The target is the lipoyl-binding domain-containing protein from Lacticaseibacillus.

Target sequence: MADFWQRNDDKEVTLGLSADAQEKFGAIKFVDLPVVGTTLTVGETFMAVEAEKAVLDLESPVTGEVIAVNTAASEAPALLNSAQQSDNWVVTVKSA

Starting minibinder sequence: SEDEERAIDREIRRMMAIAEALGAEDLQEDIRILEQSFEALRKLKRKVRAGEATEAERKRYEVIKMLFNEMMREVIAEVRAAQ

Predicted starting complex, target first:
Amino acid sequence: MADFWQRNDDKEVTLGLSADAQEKFGAIKFVDLPVVGTTLTVGETFMAVEAEKAVLDLESPVTGEVIAVNTAASEAPALLNSAQQSDNWVVTVKSA
Amino acid sequence: SEDEERAIDREIRRMMAIAEALGAEDLQEDIRILEQSFEALRKLKRKVRAGEATEAERKRYEVIKMLFNEMMREVIAEVRAAQ
């Protein structure tokens, strides 16, 4: 099961937590997100989650440069448990 | 302590063996997540003991310990209920 939904818009991919990931993790207490300018590589760890049912490092499903981060989730991790993609997204990545 | 870590490792292995014998795939997944979470806790513990952790990391370590202990208790209860 994939941990992330992906939304493509031209050469940009937005990643967010899938419903399956939200169920698997439970209430998220802390998240460590990358910064804008970080290069993600598919299969490599790019963020961390601390939650009721899991403490995990999560691997990127894509390769590219981070151009946006949901910094609100760093202050309010419960946003990542929302059903709304406008809340539960984590990064937007520009592919090559 | 290292004795506590070894005891935790043994219990996780024991629970996985039970879940595999039962063919309980959802329980196997829960135990796999527990094991991965234990590795994350162990990694941060080493950083803290080496004096390499920031104050924020030290506070997160205490929170992660509490989360892991609760996760451990819940998985143990699930394994018992499945038998």
């Amino acid at each position: 099961m994939a941990d992330f939904w992906q939304r493509n818009d031209d050469k940009e991919v937005t990643l967010g937590l899938s419903a399956d990931a939200q169920e698997k993790f439970g209430a998220i207490k802390f998240v460590d997100l990358p910064v804008v300018g970080t290069t993600l590589t598919v299969g490599e760890t790019f963020m961390a989650v601390e939650a009721e049912k899991a403490v995990l490092d999560l691997e990127s499903p894509v390769t590219g440069e981070v151009i946006a981060v949901n910094t609100a989730a760093s202050e309010a991790p419960a946003l990542l448990n929302s059903a709304q993609q406008s809340d539960n997204w984590v990064v937007t990545v520009k592919s090559a | 302590s290292e004795d506590e870590e070894r005891a935790i490792d043994r219990e996780i292995r024991r629970m996985m063996a039970i879940a595999e014998a039962l063919g309980a795939e959802d329980l196997q997944e829960d135990i796999r997540i527990l094991e991965q979470s234990f590795e994350a806790l162990r990694k941060l513990k080493r950083k803290v003991r080496a004096g390499e952790a920031t104050e924020a990391e030290r506070k997160r370590y205490e929170v992660i310990k509490m989360l892991f202990n609760e996760m451990m208790r819940e998985v143990i209860a699930e394994v018992r209920a499945a038998q």

All structures and binding outcomes here are computed predictions, and none has been measured.

Does a binder with glutamate in place of Ser37 and valine in place of Leu67 bind less well than the starting design, where Ser37 hydrogen-bonds to the target's Val55 backbone and Leu67 touches its Glu50, Ala51 and Val55?

Yes, it is predicted to bind far less well, so the starting design remains the current lead. No reliable complex emerges, and either substitution could be responsible.

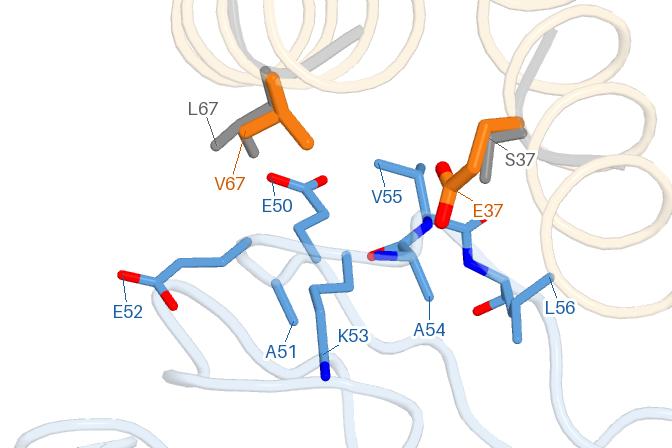
Glutamate and valine replace Ser37 and Leu67, overlaid on the earlier pose near target Glu50 and Val55, with old side chains gray, new ones orange and target residues blue. Dashes in these pictures mark polar contacts in a single prediction; a bond that most other predictions lack is treated as absent in the text.

Do asparagine in place of Ala40, which grazes target Val55, and valine in place of Arg58, which has no lasting target contact, weaken or strengthen the association?

They strengthen it in the prediction, and this mutant becomes the current lead. Asn40 hydrogen-bonds to the target's Val55 backbone, while Val58 stays out of the interface. Binder Glu29 also gains a salt bridge to target Lys24, and binder Met71 meets target Glu52. The new hydrogen bond plausibly helps, though neither substitution is tested alone.

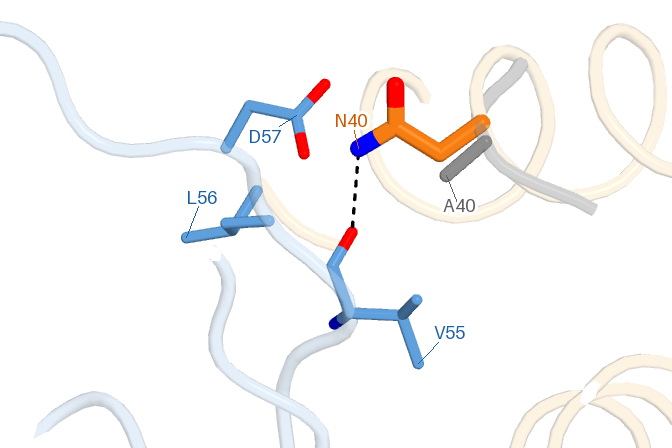
Asparagine replaces Ala40 beside target Val55, Leu56 and Asp57.

What happens to engagement with tryptophan in place of Ile33, which rests against target Lys24 and Ala54, and threonine in place of Leu67, which touches target Glu50?

Engagement is predicted to be much weaker, and both are dropped. The mutant cannot be placed with confidence. Tryptophan may be too bulky, and threonine too short and polar.

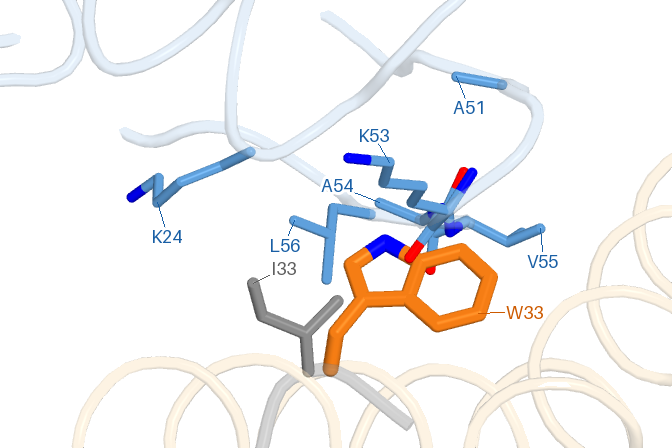
Tryptophan replaces Ile33, overlaid on the earlier pose near target Lys24 and Ala54.

How would binding shift with valine in place of Ser37, the hydrogen-bond partner of target Val55, and asparagine in place of Ile64, which lies against target Glu50 and Val55?

It is expected to weaken sharply, so the current lead stands. No dependable binding mode appears. Valine lacks serine's hydroxyl and asparagine lacks isoleucine's hydrophobic surface, and either loss could matter.

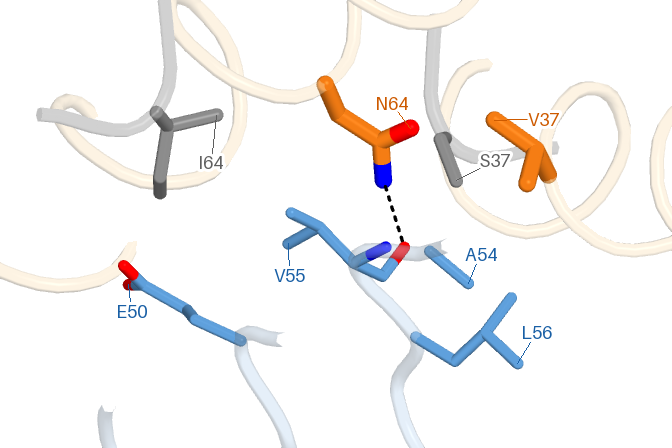
Valine and asparagine replace Ser37 and Ile64 near target Glu50 and Val55.

What do arginine in place of Ile64, which contacts target Glu50 and Val55, and isoleucine in place of Met71, which covers target Glu52, Lys53 and Ala54, do to affinity?

They raise predicted affinity, and both are carried forward. Each position keeps its partners, and Arg64 adds a salt bridge to target Asp57, plus packing and a backbone hydrogen bond with target Leu56. Binder Asn40 now touches that leucine and moves its hydrogen bond to the Asp57 backbone. Binder Asp30 pairs with target Lys53, while binder Gln36 and Arg60 release target Leu56 and Phe30, respectively. Arginine's long stem and charged tip seem suited to a hydrophobic patch flanked by acids, although Ile71 may share the credit.

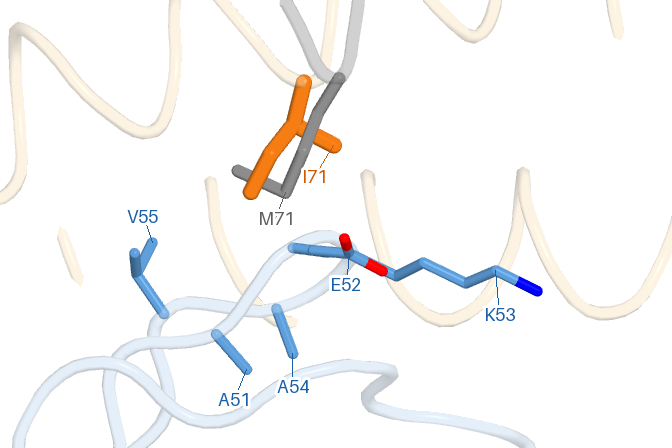
Isoleucine replaces Met71 beside target Glu52, Lys53 and Ala54.

Does the mutant with asparagine in place of Asp30, which pairs with target Lys53, and valine in place of Ile33, which contacts target Lys24 and Ala54, bind less well than the current lead?

No, it is predicted to bind about as well, but it is not adopted. Asn30 only brushes the target's Lys53, while Val33 keeps both contacts. The salt bridge therefore looks dispensable, and a smaller aliphatic residue tolerable.

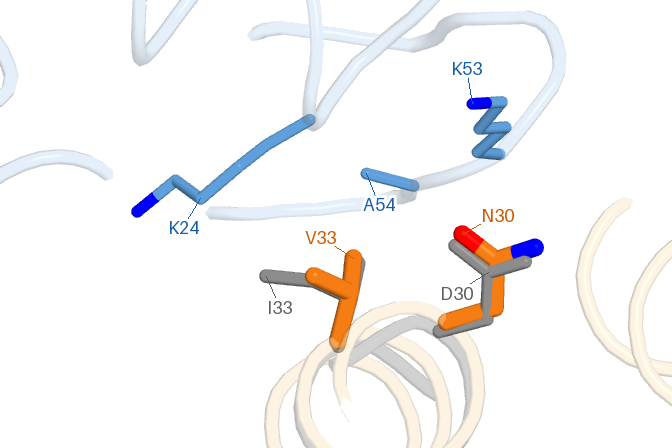
Asparagine and valine replace Asp30 and Ile33 near target Lys24, Lys53 and Ala54.

Is the association weakened or strengthened by aspartate in place of Asn40, which holds target Leu56 and the Asp57 backbone, and glutamate in place of Leu67, which leans on target Glu50 and Val55?

The modelled association is greatly weakened, and neither is kept. There is no trustworthy pose to inspect, but the target's Asp57 and Glu50 may repel the added negative charges.

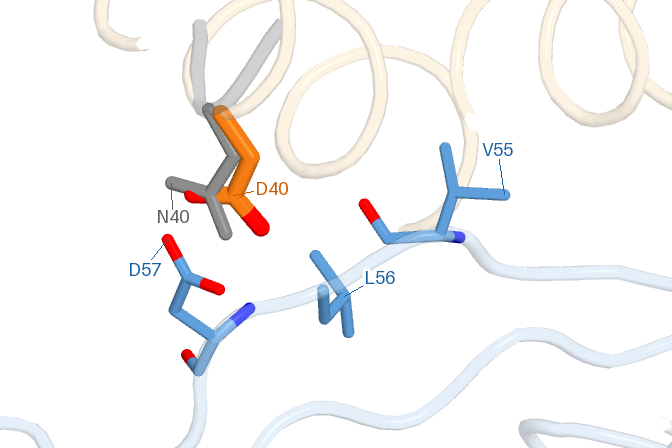
Aspartate replaces Asn40, overlaid on the earlier pose near target Leu56 and Asp57.

What follows for engagement from tyrosine in place of Arg64, which spans target Glu50, Val55, Leu56 and Asp57?

Far weaker engagement is predicted, so arginine stays. Tyrosine still lies against the target's Glu50 and Val55, but loses the Asp57 salt bridge and both the packing and the hydrogen bond with Leu56. This single substitution suggests that bulk cannot replace arginine's reach and charge.

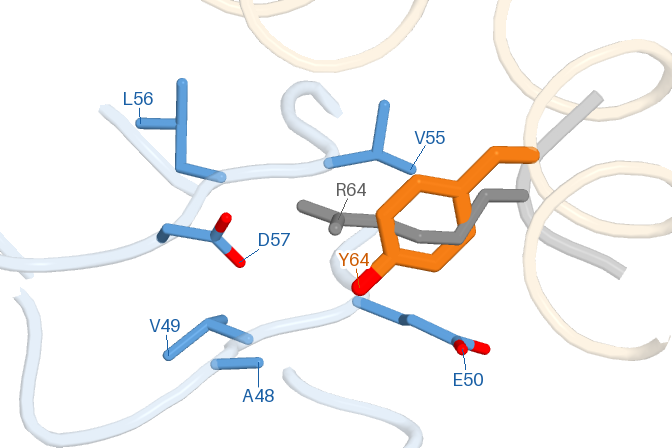
Tyrosine replaces Arg64 near target Glu50, Val55, Leu56 and Asp57.

How would binding shift if the binder took on aspartate in place of Ser37, which sits against target Val55 and bonds to its backbone?

Computed binding weakens greatly, and serine is retained. No convincing complex forms. Aspartate is larger and normally cannot donate a side-chain hydrogen bond, and burying its charge against the target's backbone is probably costly.

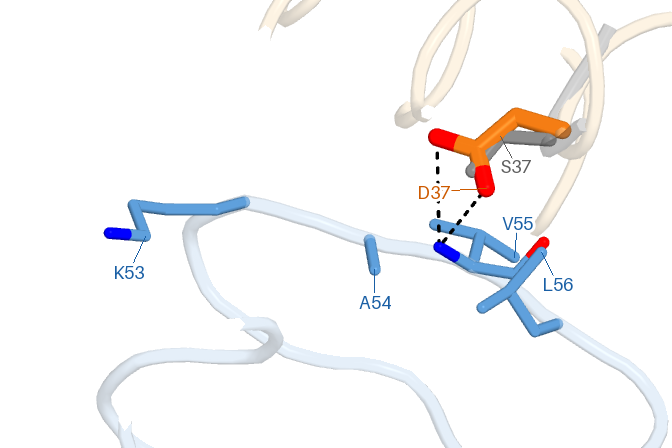
Aspartate replaces Ser37 beside target Ala54 and Val55.

What happens to affinity with valine in place of Arg64, which reaches across target Glu50, Val55, Leu56 and Asp57, and lysine in place of Leu67, which shares the first two?

Predicted affinity falls, and the current lead is unchanged. Val64 touches only target Val55, and Lys67 finds no stable partner. Binder Asn40 shifts its backbone bond from target Asp57 to Val55, and binder Arg60 trades target Asp32 for Glu50. Those rearrangements apparently fail to offset the lost contacts.

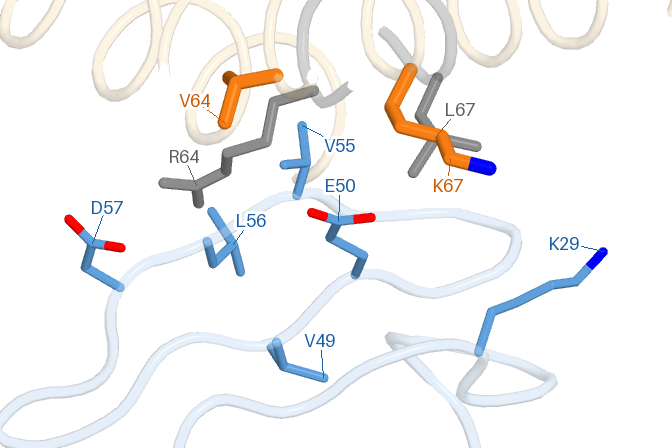
Valine and lysine replace Arg64 and Leu67 near target Glu50, Val55 and Asp57.

Does the mutant with asparagine in place of Ser37, the residue bonded to the target's Val55 backbone, bind less well than the current lead?

Yes, far less well by prediction, and it is set aside. Asn37 keeps that bond, adds another to the target's Lys53 backbone and touches its Ala54. However, packing is lost between binder Glu29 and target Lys24, and between binder Arg64 and target Glu50. A larger residue here may disturb the surrounding fit, despite the extra hydrogen bonding.

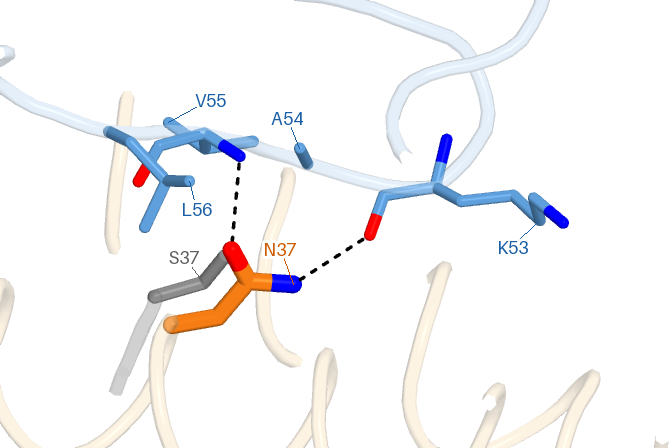
Asparagine replaces Ser37 beside target Lys53, Ala54 and Val55.

Do tyrosine in place of Glu29, which lies along target Lys24, and tyrosine in place of Arg60, which forms salt bridges with target Asp32 and Asp57, weaken or strengthen the association?

They are predicted to weaken it severely, and both are discarded. The binder's placement becomes uncertain. Each substitution removes a charge that complements the target, which may explain the decline.

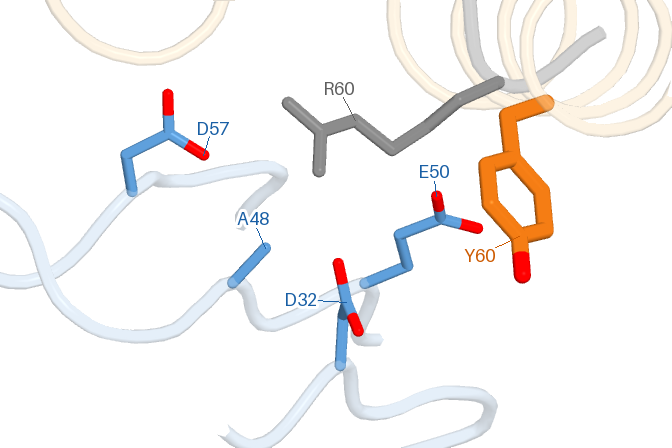
Tyrosine replaces Arg60 near target Asp32 and Asp57.

What is the consequence for engagement of histidine in place of Glu29, the neighbour of target Lys24?

Weaker engagement is expected, so glutamate remains. His29 hardly reaches the lysine and, being mostly neutral, probably attracts it less.

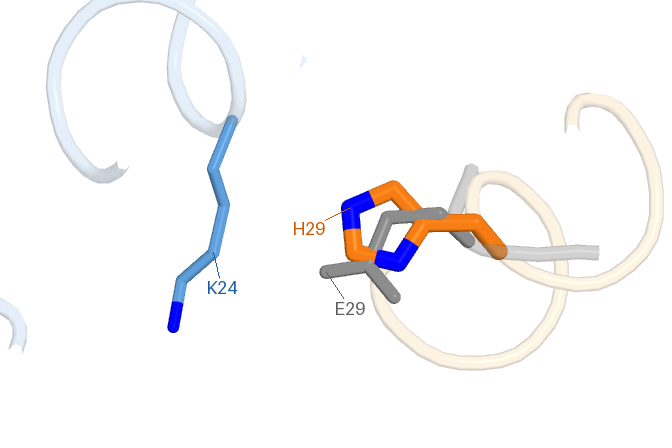
Histidine replaces Glu29 beside target Lys24.

How would binding shift with isoleucine in place of Asn40, which meets target Leu56 and the Asp57 backbone, and glutamate in place of Leu67, which touches target Glu50 and Val55?

Modelled binding drops steeply, and the current lead holds. The mutant has no credible bound arrangement. Isoleucine's side chain cannot hydrogen-bond, and glutamate may again be repelled by target Glu50, but their effects cannot be separated.

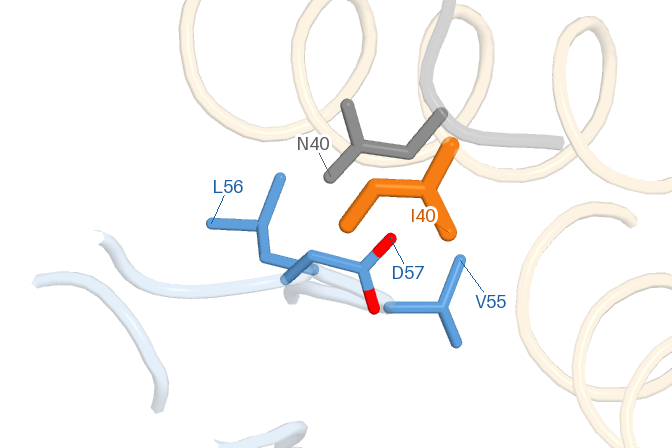
Isoleucine replaces Asn40, overlaid on the earlier pose near target Leu56 and Asp57.

What does lysine in place of the binder's Ala56, which makes no consistent contact with the target, do to affinity?

It raises predicted affinity, making this mutant the current lead. Lys56 forms a salt bridge with target Asp32, and binder Val63 settles against target Phe30. The long, positive side chain seems to extend the interface to an acid beyond alanine's reach.

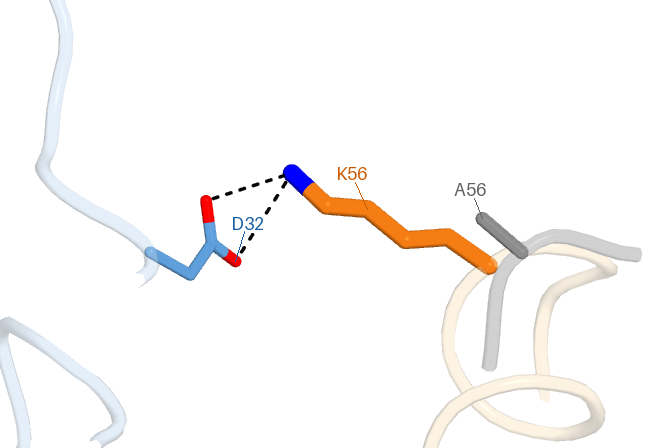
Lysine replaces Ala56 near target Asp32.

Does the mutant with serine in place of Glu70, which only skims the target's Lys29, bind less well than the current lead?

Yes, predicted binding is weaker, and glutamate is kept. Ser70 has no persistent contact, and binder Arg60, Val63 and Arg64 lose their packing against target Ala48, Phe30 and Leu56, respectively. Longer-range attraction to the lysine may matter, but the faint original contact does not explain these wider losses.

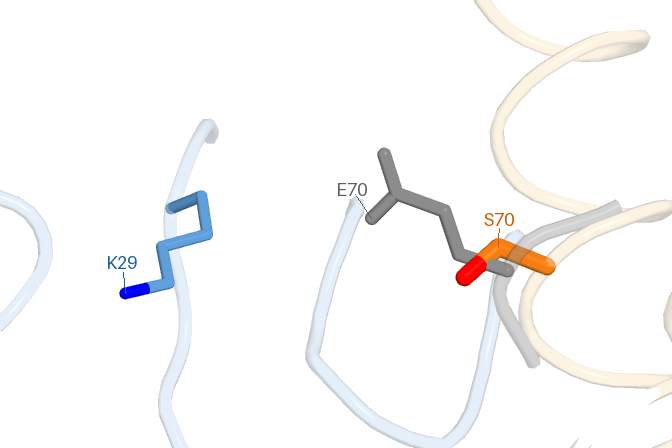
Serine replaces Glu70 near target Lys29.

Is the association weakened or strengthened by lysine in place of Asn40, which engages target Leu56 and Asp57, and serine in place of Ile71, which covers target Glu52, Lys53 and Ala54?

It is computed to be far weaker, and neither substitution survives. No well-defined complex results. Lysine may fit poorly where asparagine bonded to the backbone, and serine may be too small to cover the target's loop.

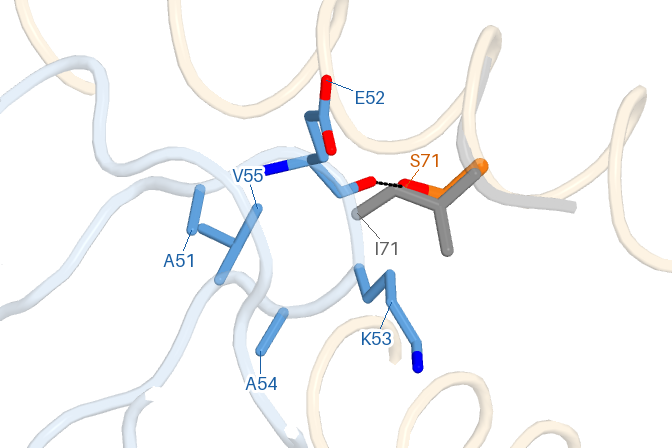
Serine replaces Ile71 beside target Glu52, Lys53 and Ala54.

How does engagement respond to asparagine in place of Leu67, which rests on target Glu50 and Val55?

It is predicted to weaken, so leucine stays. Asn67 hydrogen-bonds to target Glu50 but gives up Val55, whose backbone gains a bond from binder Arg64. Binder Arg60 leaves target Asp32 and Ala48 for Phe30, which binder Val63 releases. The new polar bonds apparently do not repay the lost packing and salt bridge.

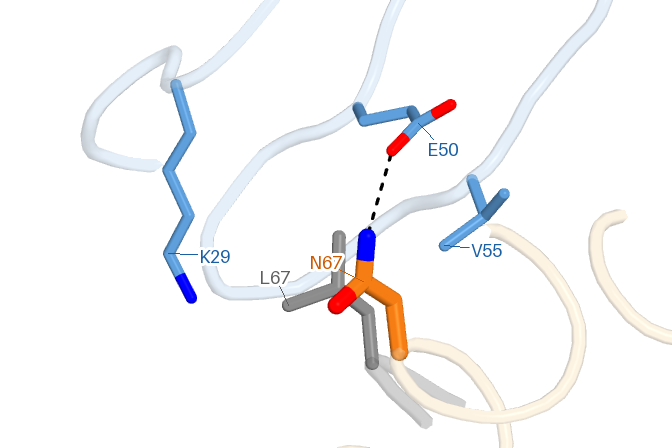
Asparagine replaces Leu67 near target Glu50 and Val55.

How would binding shift with glutamine in place of Ile33, which touches target Lys24 and Ala54, and methionine in place of Asn40, which contacts target Leu56 and bonds to the Asp57 backbone?

It is expected to weaken greatly, and the current lead is retained. Gln33 keeps the old contacts and adds backbone hydrogen bonds to target Lys24 and Lys53, while Met40 touches both former partners without the hydrogen bond. Binder Arg60 again leaves target Asp32 and Ala48 for Phe30, which loses binder Val63. Burying a polar group at position 33 or losing the bond at position 40 could be the cause.

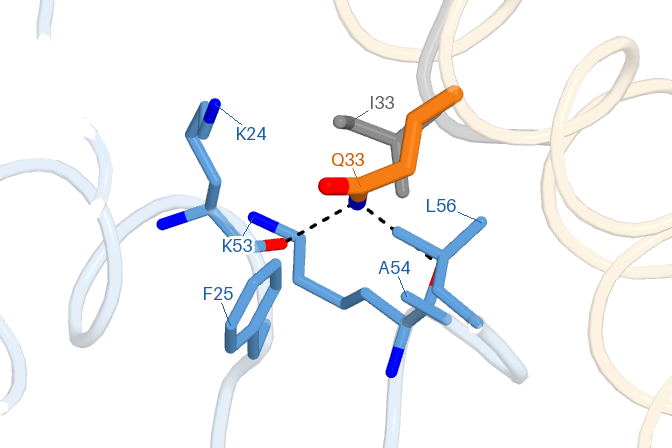
Glutamine replaces Ile33 near target Lys24, Lys53 and Ala54.

The best design overall carries Asn40, Lys56, Val58, Arg64 and Ile71. Its interface is modelled with confidence, and it is predicted to bind far better than the starting design.

Final sequence: SEDEERAIDREIRRMMAIAEALGAEDLQEDIRILEQSFENLRKLKRKVRAGEATEKEVKRYEVRKMLFNEIMREVIAEVRAAQ

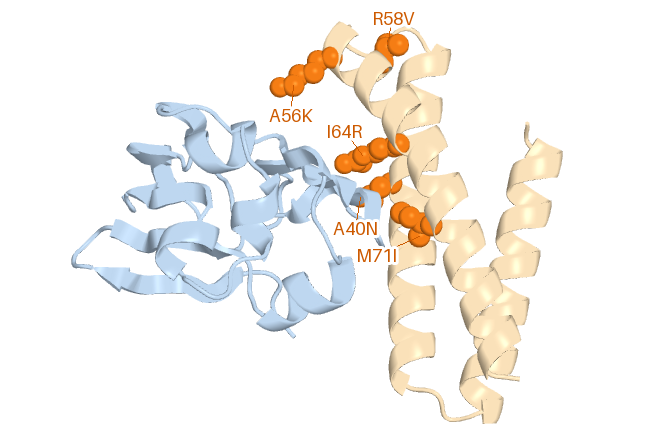
The final complex shows the target in pale blue and the binder in pale orange, with side chains that differ from the start as orange spheres.

What, then, does this target want from a binder?

The predictions favor two helices that grip the target from Glu50 to Asp57. On the binder's second helix, they favor a small serine at position 37 and asparagine at 40 for hydrogen bonds to the target's backbone, with isoleucine or valine at 33. On the third, they favor arginine at 64 to combine packing with a salt bridge, leucine at 67 against target Val55, and a hydrophobic residue such as isoleucine at 71.

Around this core, they favor complementary charges: binder Lys56 and Arg60 facing target Asp32, binder Glu29 facing target Lys24, and binder Glu70 left in place. They disfavor enlarging Ser37, replacing Arg64 with tyrosine, and putting polar or charged residues at position 67. Extra hydrogen bonds bring no predicted gain in the mutants that sacrifice established contacts at positions 37, 40 or 67 or disturb the packing around them.